Scientist: The target is a nucleotidyltransferase family protein from Pseudomonadota.

Target sequence: MFASTEELRAAILATEPALFVSRCIIEPIPYAFAGDAELWIDWKTRLAAHLEVDPYEIVLAGSGALGYSLNPHKGFSSFHSDSDIDVCVISLYHFEAAWRYLRQTRSSWLSLPAKTRRSLDFHRKNYVFSGTIATDLILPLLPFGKRWQEGLDDMSVQPPTRGREVKLRIYRDYDALRAYQAEGVKSLRTELLHIAEAEEEIPLQE

Starting binder sequence: SLYKPGMTKAERKRVLYWHVAGLFEAFLAQMKAEGHDELTEEHVKKFMDDNNFTDDARKEFTLLFRYIMFGVDYSDQ

Folding the sequences together gives this model.
Amino acid sequence: MFASTEELRAAILATEPALFVSRCIIEPIPYAFAGDAELWIDWKTRLAAHLEVDPYEIVLAGSGALGYSLNPHKGFSSFHSDSDIDVCVISLYHFEAAWRYLRQTRSSWLSLPAKTRRSLDFHRKNYVFSGTIATDLILPLLPFGKRWQEGLDDMSVQPPTRGREVKLRIYRDYDALRAYQAEGVKSLRTELLHIAEAEEEIPLQE
Amino acid sequence: SLYKPGMTKAERKRVLYWHVAGLFEAFLAQMKAEGHDELTEEHVKKFMDDNNFTDDARKEFTLLFRYIMFGVDYSDQ
């Protein structure tokens, strides 16, 4: 884990984004678990039983994993008492179940007004293209939604996540997880490189 | 009221999301019964107005509509 935001920034600048995700987000014991490997293993085993996935298919992201937020709108805000727990679930089965629901629902309404699609950003964030599906709003509509919600409610009363919102995002595979997380790191890395270049170019006076 | 005394923030969010999902299914059923081939944000607004949505329900319903119909990922908004 990083001891400071300066250490975090240096690692982002020095490391290819996908490799940063593997080294700092996927492989380590998440920050929220304070280096307690048994607690982490027990926690994800319990959640995995609720979700009907393997414990190795559960990864934390966000500030609960890293100790700091990588959200561009939050800067490097630290993991704190009100921070959510962002869970990544790798499951092709559940991804396809959610994707089939979304496709069937959308396909009943094929016509999209051309003028409402002016921004390319709407299409860049398409869940099918990215291999990932955010679940919290659609979970009640999914065939596994009730079971999964009961599991999330259970985890919000288990240490170390007691009193925290536990949120899920489904990924079809580890490549999709890594790519999605790396996109956020890449954007932040690019922004940090521009700031560093500007600081080096500031003229000296006297 | 949709919420009960003593609910945590997370419990209130869960109750809201499940309520909104039920309303979304009713919305789709109504739009099919009315014979629409194309759904618009104007249809969403009218449904929310006709059913007296709270501000919180309007926000989440609109996000759900955009996510399902246009593929706009609400977690990045």
């Amino acid at each position: 884990m990083f001891a400071s935001t300066e250490e975090l920034r240096a690692a982002i600048l020095a490391t290819e984004p996908a490799l940063f995700v593997s080294r700092c987000i996927i492989e380590p014991i998440p920050y929220a678990f304070a280096g307690d490997a048994e607690l982490w293993i027990d926690w994800k085993t319990r959640l995995a039983a609720h979700l009907e996935v393997d414990p190795y298919e559960i990864v934390l992201a966000g500030s609960g994993a890293l100790g700091y937020s990588l959200n561009p709108h939050k800067g490097f805000s630290s993991f704190h008492s009100d921070s959510d727990i962002d869970v990544c679930v790798i499951s092709l089965y559940h991804f396809e179940a959610a994707w089939r629901y979304l496709r069937q629902t959308r396909s009943s309404w094929l016509s999209l007004p051309a003028k409402t699609r002016r921004s390319l950003d709407f299409h860049r964030k398409n869940y099918v293209f990215s291999g990932t599906i955010a679940t919290d709003l659609i979970l009640p509509l999914l065939p596994f939604g009730k079971r999964w919600q009961e599991g999330l409610d259970d985890m919000s009363v288990q240490p170390p996540t007691r009193g925290r919102e536990v949120k899920l995002r489904i990924y079809r595979d580890y490549d999709a997880l890594r790519a999605y997380q790396a996109e956020g790191v890449k954007s932040l890395r690019t922004e940090l490189l521009h700031i560093a270049e500007a600081e080096e170019e500031i003229p000296l006076q006297e | 009221s949709l919420y009960k005394p003593g609910m945590t923030k997370a419990e209130r969010k869960r109750v809201l999301y499940w309520h909104v999902a039920g309303l979304f299914e009713a919305f789709l059923a109504q739009m099919k019964a009315e014979g629409h081939d194309e759904l618009t944000e104007e249809h969403v607004k009218k449904f929310m107005d006709d059913n007296n949505f709270t501000d919180d329900a309007r926000k989440e319903f609109t996000l759900l509509f955009r996510y399902i119909m246009f593929g706009v990922d609400y977690s990045d908004q």

All structures and binding effects discussed here are computed, with none measured.

The first design changes the binder's E to W at position 60, a helix 3 residue resting against target L137. What happens?

Colleague: Predicted affinity is about the same, so the starting design stays. W60 still touches L137, and the larger ring apparently adds little. Elsewhere, binder E38 loses its hydrogen bond to target S111, and binder F70 leaves target L112.

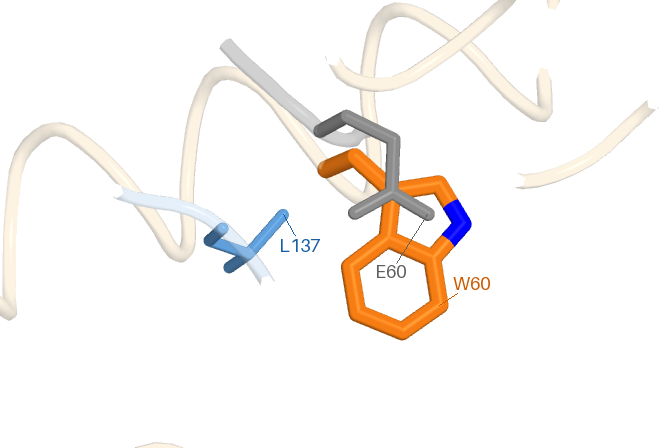
E to W at binder position 60 beside target L137, with the old side chain gray, the new one orange and target residues blue. Dashes in these pictures mark polar contacts in a single prediction; the discussion ignores those that don't recur across predictions.

Scientist: What about F to V at position 24? In binder helix 1, F24 only grazes target Y101 and L141.

Colleague: That design is predicted to bind more weakly, and no reliable bound structure emerges. Such light contacts hardly explain the loss, though the ring may support the binder's own fold.

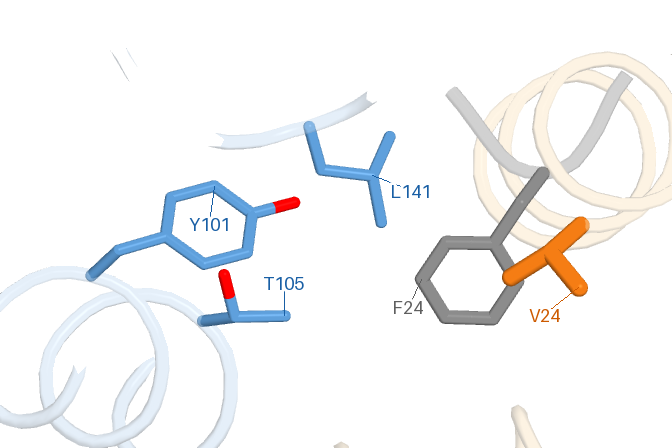
F to V at position 24, near target Y101, T105 and L141.

Scientist: Next are K to M at position 32 and M to S at position 69. Binder K32, in helix 1, brushes target W109, while M69, in helix 3, packs against it.

Colleague: The calculation disfavors the pair and leaves its placement uncertain. A small, polar serine would probably cover the tryptophan poorly, but either edit could be responsible.

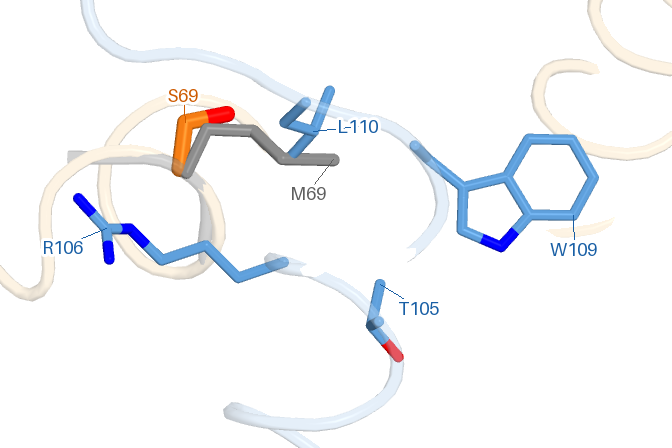
M to S at position 69, with target T105, R106, W109 and L110.

Scientist: Suppose K to F at position 32, beside target W109, comes with I to W at position 68. In helix 3, binder I68 lies against target T105 and I138.

Colleague: The modelled interaction gets much weaker, with no dependable arrangement to inspect. Tryptophan may be too bulky for the space isoleucine fills, although its effect can't be separated from that of F32.

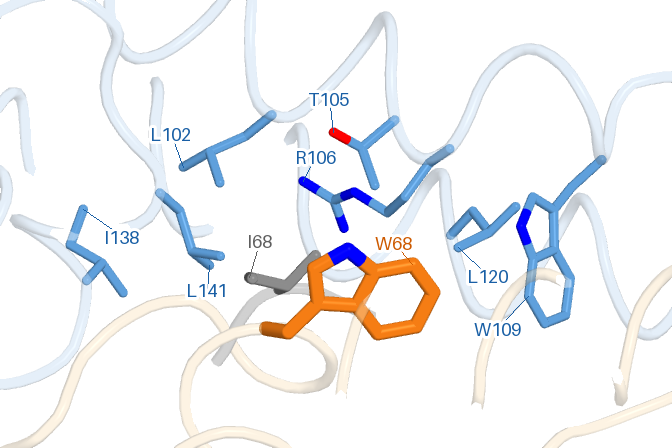
I to W at position 68, among target residues including T105, W109 and I138.

Scientist: How about W to I at position 18 with L to F at position 64? Binder W18, in helix 1, covers target P140, G145, K146 and Q149. Binder L64, in helix 3, meets target L137, I138 and L141.

Colleague: Predicted affinity is far lower, and the new contacts are uncertain. One edit removes a broad ring and the other puts a rigid ring into a hydrophobic cluster, so lost coverage and crowding are both plausible.

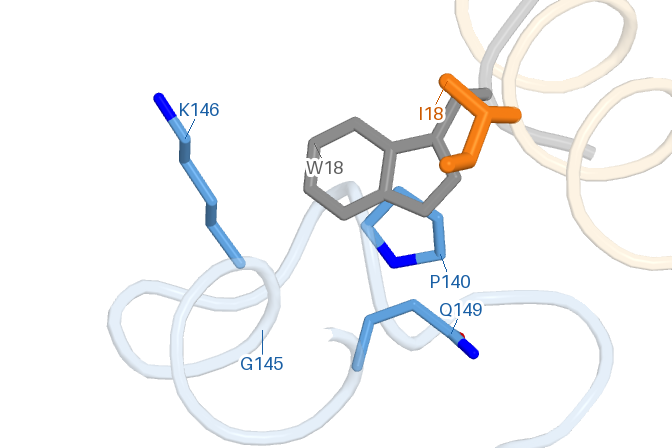
W to I at position 18, facing target P140, G145, K146 and Q149.

Scientist: Now take Y to F at position 17 and I to V at position 68. Binder Y17, in helix 1, sits on target loop residues D136 and L137, and I68 on target T105 and I138.

Colleague: Together they are predicted to be harmless, but they aren't carried forward. F17 keeps both partners and adds target P140. V68 keeps T105, trades I138 for target L102, and makes a backbone hydrogen bond to target R106. Other contacts come and go, including lost packing on target E165. The tyrosine hydroxyl seems dispensable, and a smaller branched residue seems tolerable at 68.

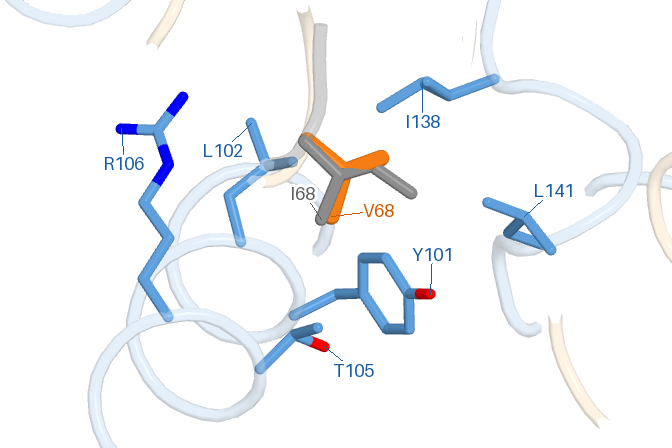
I to V at position 68, with target residues including L102, T105, R106 and I138.

Scientist: What follows from W to Y at position 18 plus D to Q at position 73? Binder W18 lies across the target patch around P140 and Q149, and binder loop residue D73 forms a salt bridge with target R169.

Colleague: This design is predicted to bind more weakly, and its bound geometry is unresolved. Tyrosine offers a smaller ring and glutamine has no charge for a salt bridge, so both may contribute.

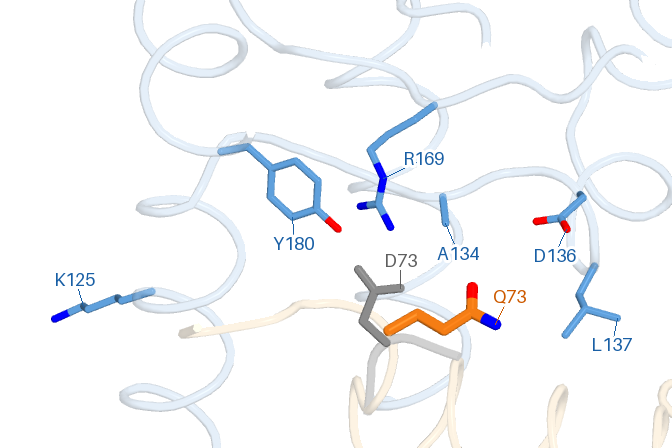
D to Q at position 73, with target residues including K125, R169 and Y180.

Scientist: And M to V at position 69 alone, where the methionine touches target W109?

Colleague: It is predicted to be harmful. There is no trustworthy structure, but a short, branched valine may fail to reach W109 as flexible methionine does. That would also fit the design containing serine here.

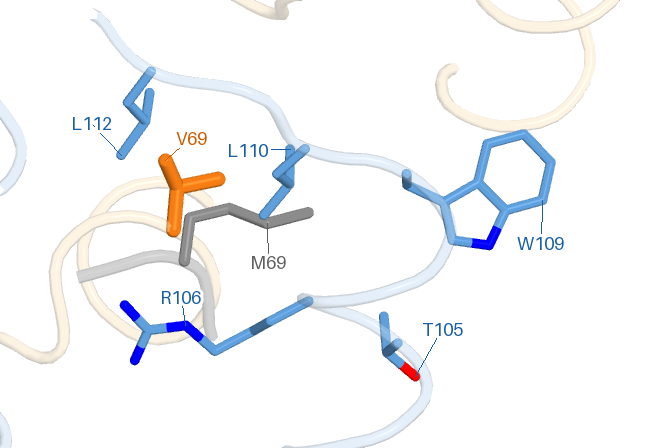
M to V at position 69, near target residues including R106, W109 and L110.

Scientist: What does L to Y at position 64 do alone? The leucine nestles among target L137, I138 and L141.

Colleague: The calculation strongly disfavors it and can't place the binder with confidence. This nonpolar patch probably has too little room for an aromatic ring, consistent with the design containing F64. Burying a hydroxyl could add to the cost.

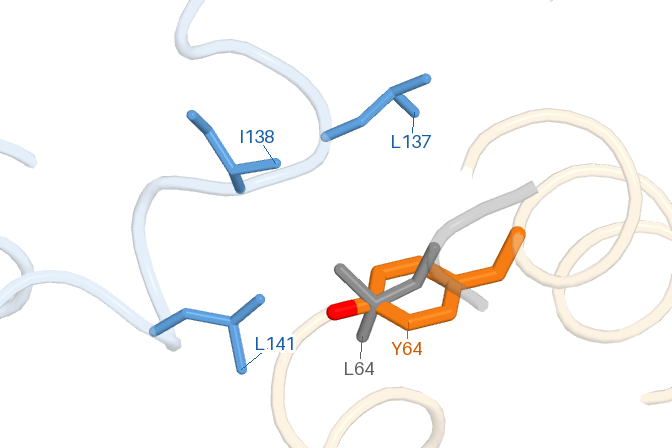
L to Y at position 64, beside target L137, I138 and L141.

Scientist: Still on the starting design, consider Y to R at position 17, replacing the ring that rests on target D136 and L137.

Colleague: It is predicted to bind much more tightly and becomes the best design so far. R17 touches D136, hydrogen bonds to its backbone and forms a salt bridge with target E165. Arginine's length and charged tip likely let it join the two target loops. Meanwhile, binder K13 is no longer near the like charge of target K167, and binder Y74 loses contacts with D136.

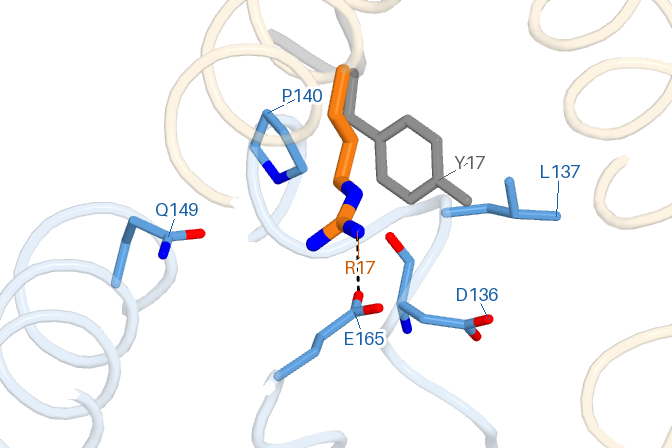
Y to R at position 17, with target residues including D136, L137 and E165.

Scientist: With R17 carried forward, what about Q to N at position 77? This residue ends the binder's tail and only skims target N71.

Colleague: Predicted affinity is essentially unchanged, and the edit isn't kept. N77 makes only glancing contact with target R169 and Y180, so neither amide seems to contribute much.

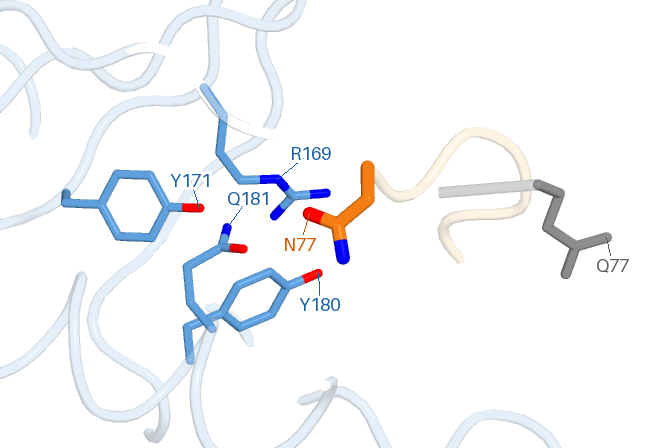
Q to N at position 77, with the old binder laid onto the new pose near target R169, Y171, Y180 and Q181.

Scientist: Next come A to I at position 10, in helix 1, and Y to P at position 74, in the tail. In the best design so far, neither residue touches the target steadily.

Colleague: The modelled interaction gets stronger, and both edits are kept. I10 reaches target loop residues G163, R164 and E165, while P74 settles against target A134 and L137. Isoleucine may fill space that alanine leaves empty, and proline may steady the tail, but their shares of the gain are unknown.

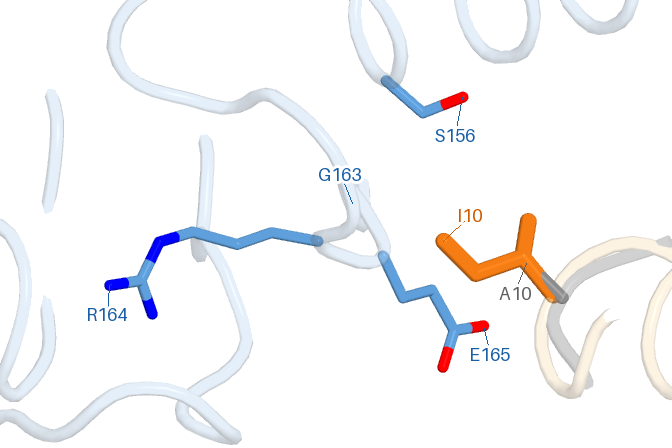
A to I at position 10, with target S156, G163, R164 and E165.

Scientist: From there, what about W to F at position 18? Binder W18 now hydrogen bonds to target Q149, besides packing against it and P140, G145 and K146.

Colleague: Predicted affinity is lower, so W18 stays. F18 retains packing on P140 and Q149 but loses G145, K146 and the hydrogen bond. Tryptophan's breadth and ring NH both appear useful, in line with the designs containing isoleucine or tyrosine here.

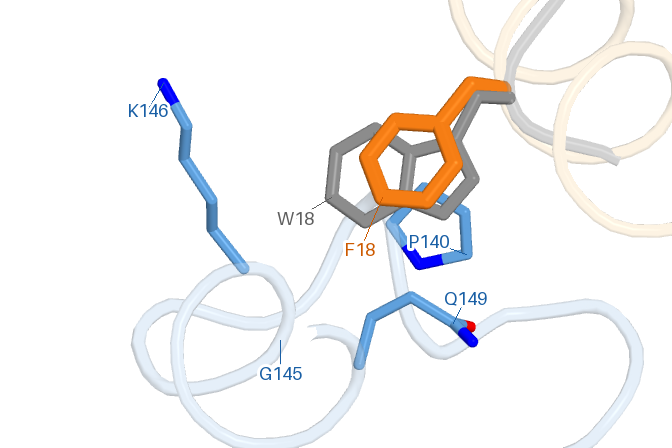
W to F at position 18, against target P140, G145, K146 and Q149.

Scientist: Take R to W at position 17 with E to W at position 25, both in helix 1. Binder R17 currently engages target D136, P140 and E165, and binder E25 leans on target L141.

Colleague: The pair is predicted to be very harmful. W17 touches target D136 and L137 but lacks arginine's salt bridge and backbone hydrogen bond, while W25 still meets L141. Among other shifts, binder W18 loses its hydrogen bond to target Q149. Losing arginine's polar links is a likely cause, though W25 may contribute.

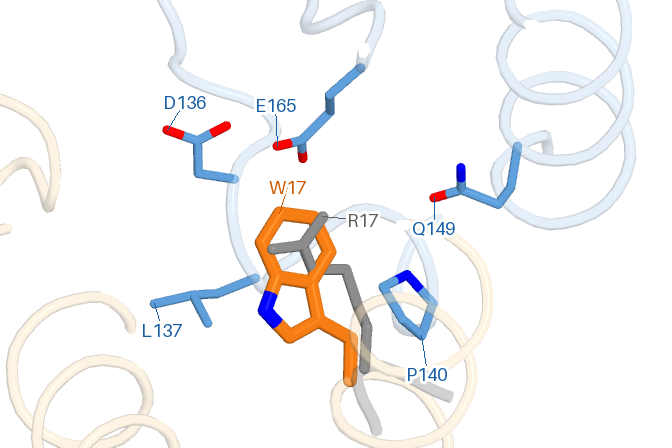
R to W at position 17, with target residues including D136, L137 and E165.

Scientist: What if R to H at position 17 accompanies D to M at position 73? The old residues form salt bridges with target E165 and R169, respectively.

Colleague: The modelled interaction gets weaker, and neither edit is kept. H17 only brushes target D136, L137 and P140, and M73 scarcely reaches target Y127 and R169. Both salt bridges are gone, which probably matters, though the pair doesn't show which matters more.

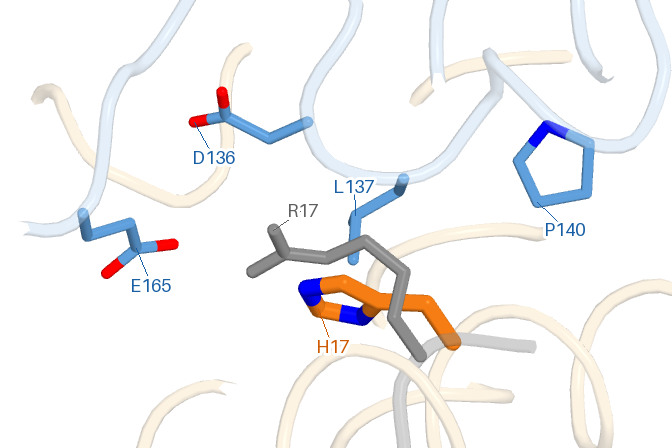
R to H at position 17, near target D136, L137, P140 and E165.

Scientist: How does S to Y at position 75 fare? This tail serine has only faint contact with target R169 and Y180.

Colleague: The calculation has no clear preference, so S75 stays. Y75 lies against target A134 and D136 and hydrogen bonds to D136, while binder K13 comes near the like charge of target K167. The added contacts bring no evident predicted gain, and the reason is unclear.

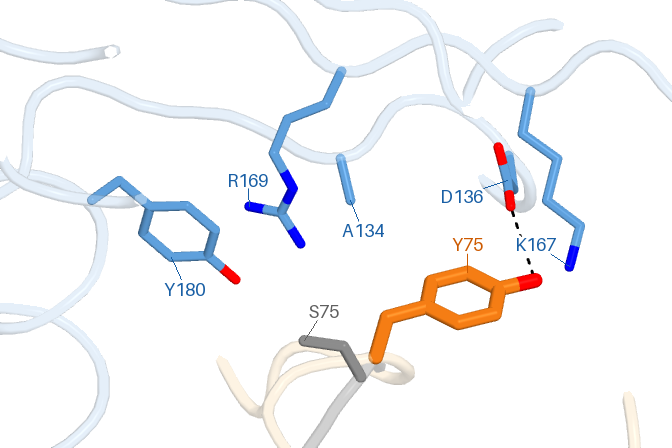
S to Y at position 75, with target residues including A134, D136 and R169.

Scientist: And D to E at position 73, where the binder's aspartate pairs with target R169?

Colleague: That is predicted to be helpful, and it is kept. E73 makes the same salt bridge, perhaps with easier geometry thanks to its extra methylene. Elsewhere, binder L63 replaces E60 against target L137, and binder K13 packs against target E165 while nearing target K167. The contacts alone don't settle the reason.

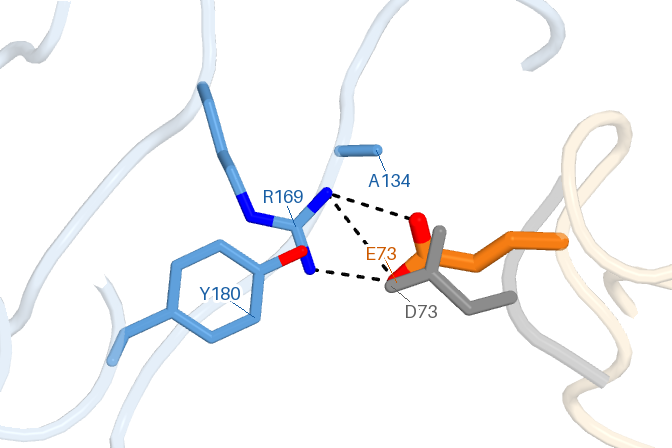
D to E at position 73, with target A134, R169 and Y180.

Scientist: Which design is best overall?

Colleague: The one combining A to I at position 10, Y to R at position 17, D to E at position 73 and Y to P at position 74. It is predicted to bind much more tightly than the start, with a confidently modelled interface.

Its sequence is: SLYKPGMTKIERKRVLRWHVAGLFEAFLAQMKAEGHDELTEEHVKKFMDDNNFTDDARKEFTLLFRYIMFGVEPSDQ

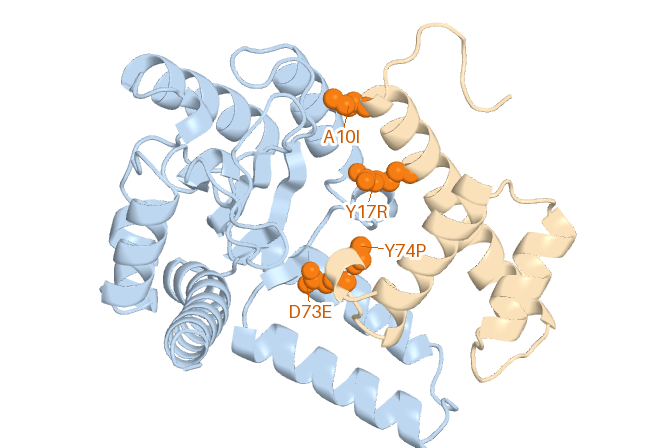
The whole final complex, with the target pale blue, the binder pale orange and side chains that differ from the start as orange spheres.

Scientist: So what does this target want from a binder?

Colleague: On binder helix 1, the predictions favor arginine at 17, linking the backbone of target D136 to E165, and tryptophan at 18, spanning target P140 to Q149. Binder K13 and R14 add salt bridges to target E165 and D153, though no edit tests them.

On helix 3, they favor aliphatic side chains: leucine at 64 against target L137, I138 and L141, isoleucine or possibly valine at 68, and methionine at 69 reaching target W109. In the tail, they favor an acid at 73 facing target R169, with glutamate ahead of aspartate. Binder I10 and P74 are favored as a pair.

The calculation argues against smaller side chains at 18, 24 and 69 and against an aromatic ring at 64. Bulk at 68 and loss of charge at 73 also look risky, though that evidence comes from paired edits. The edits tried at 60, 75 and 77 leave predicted affinity about where it is.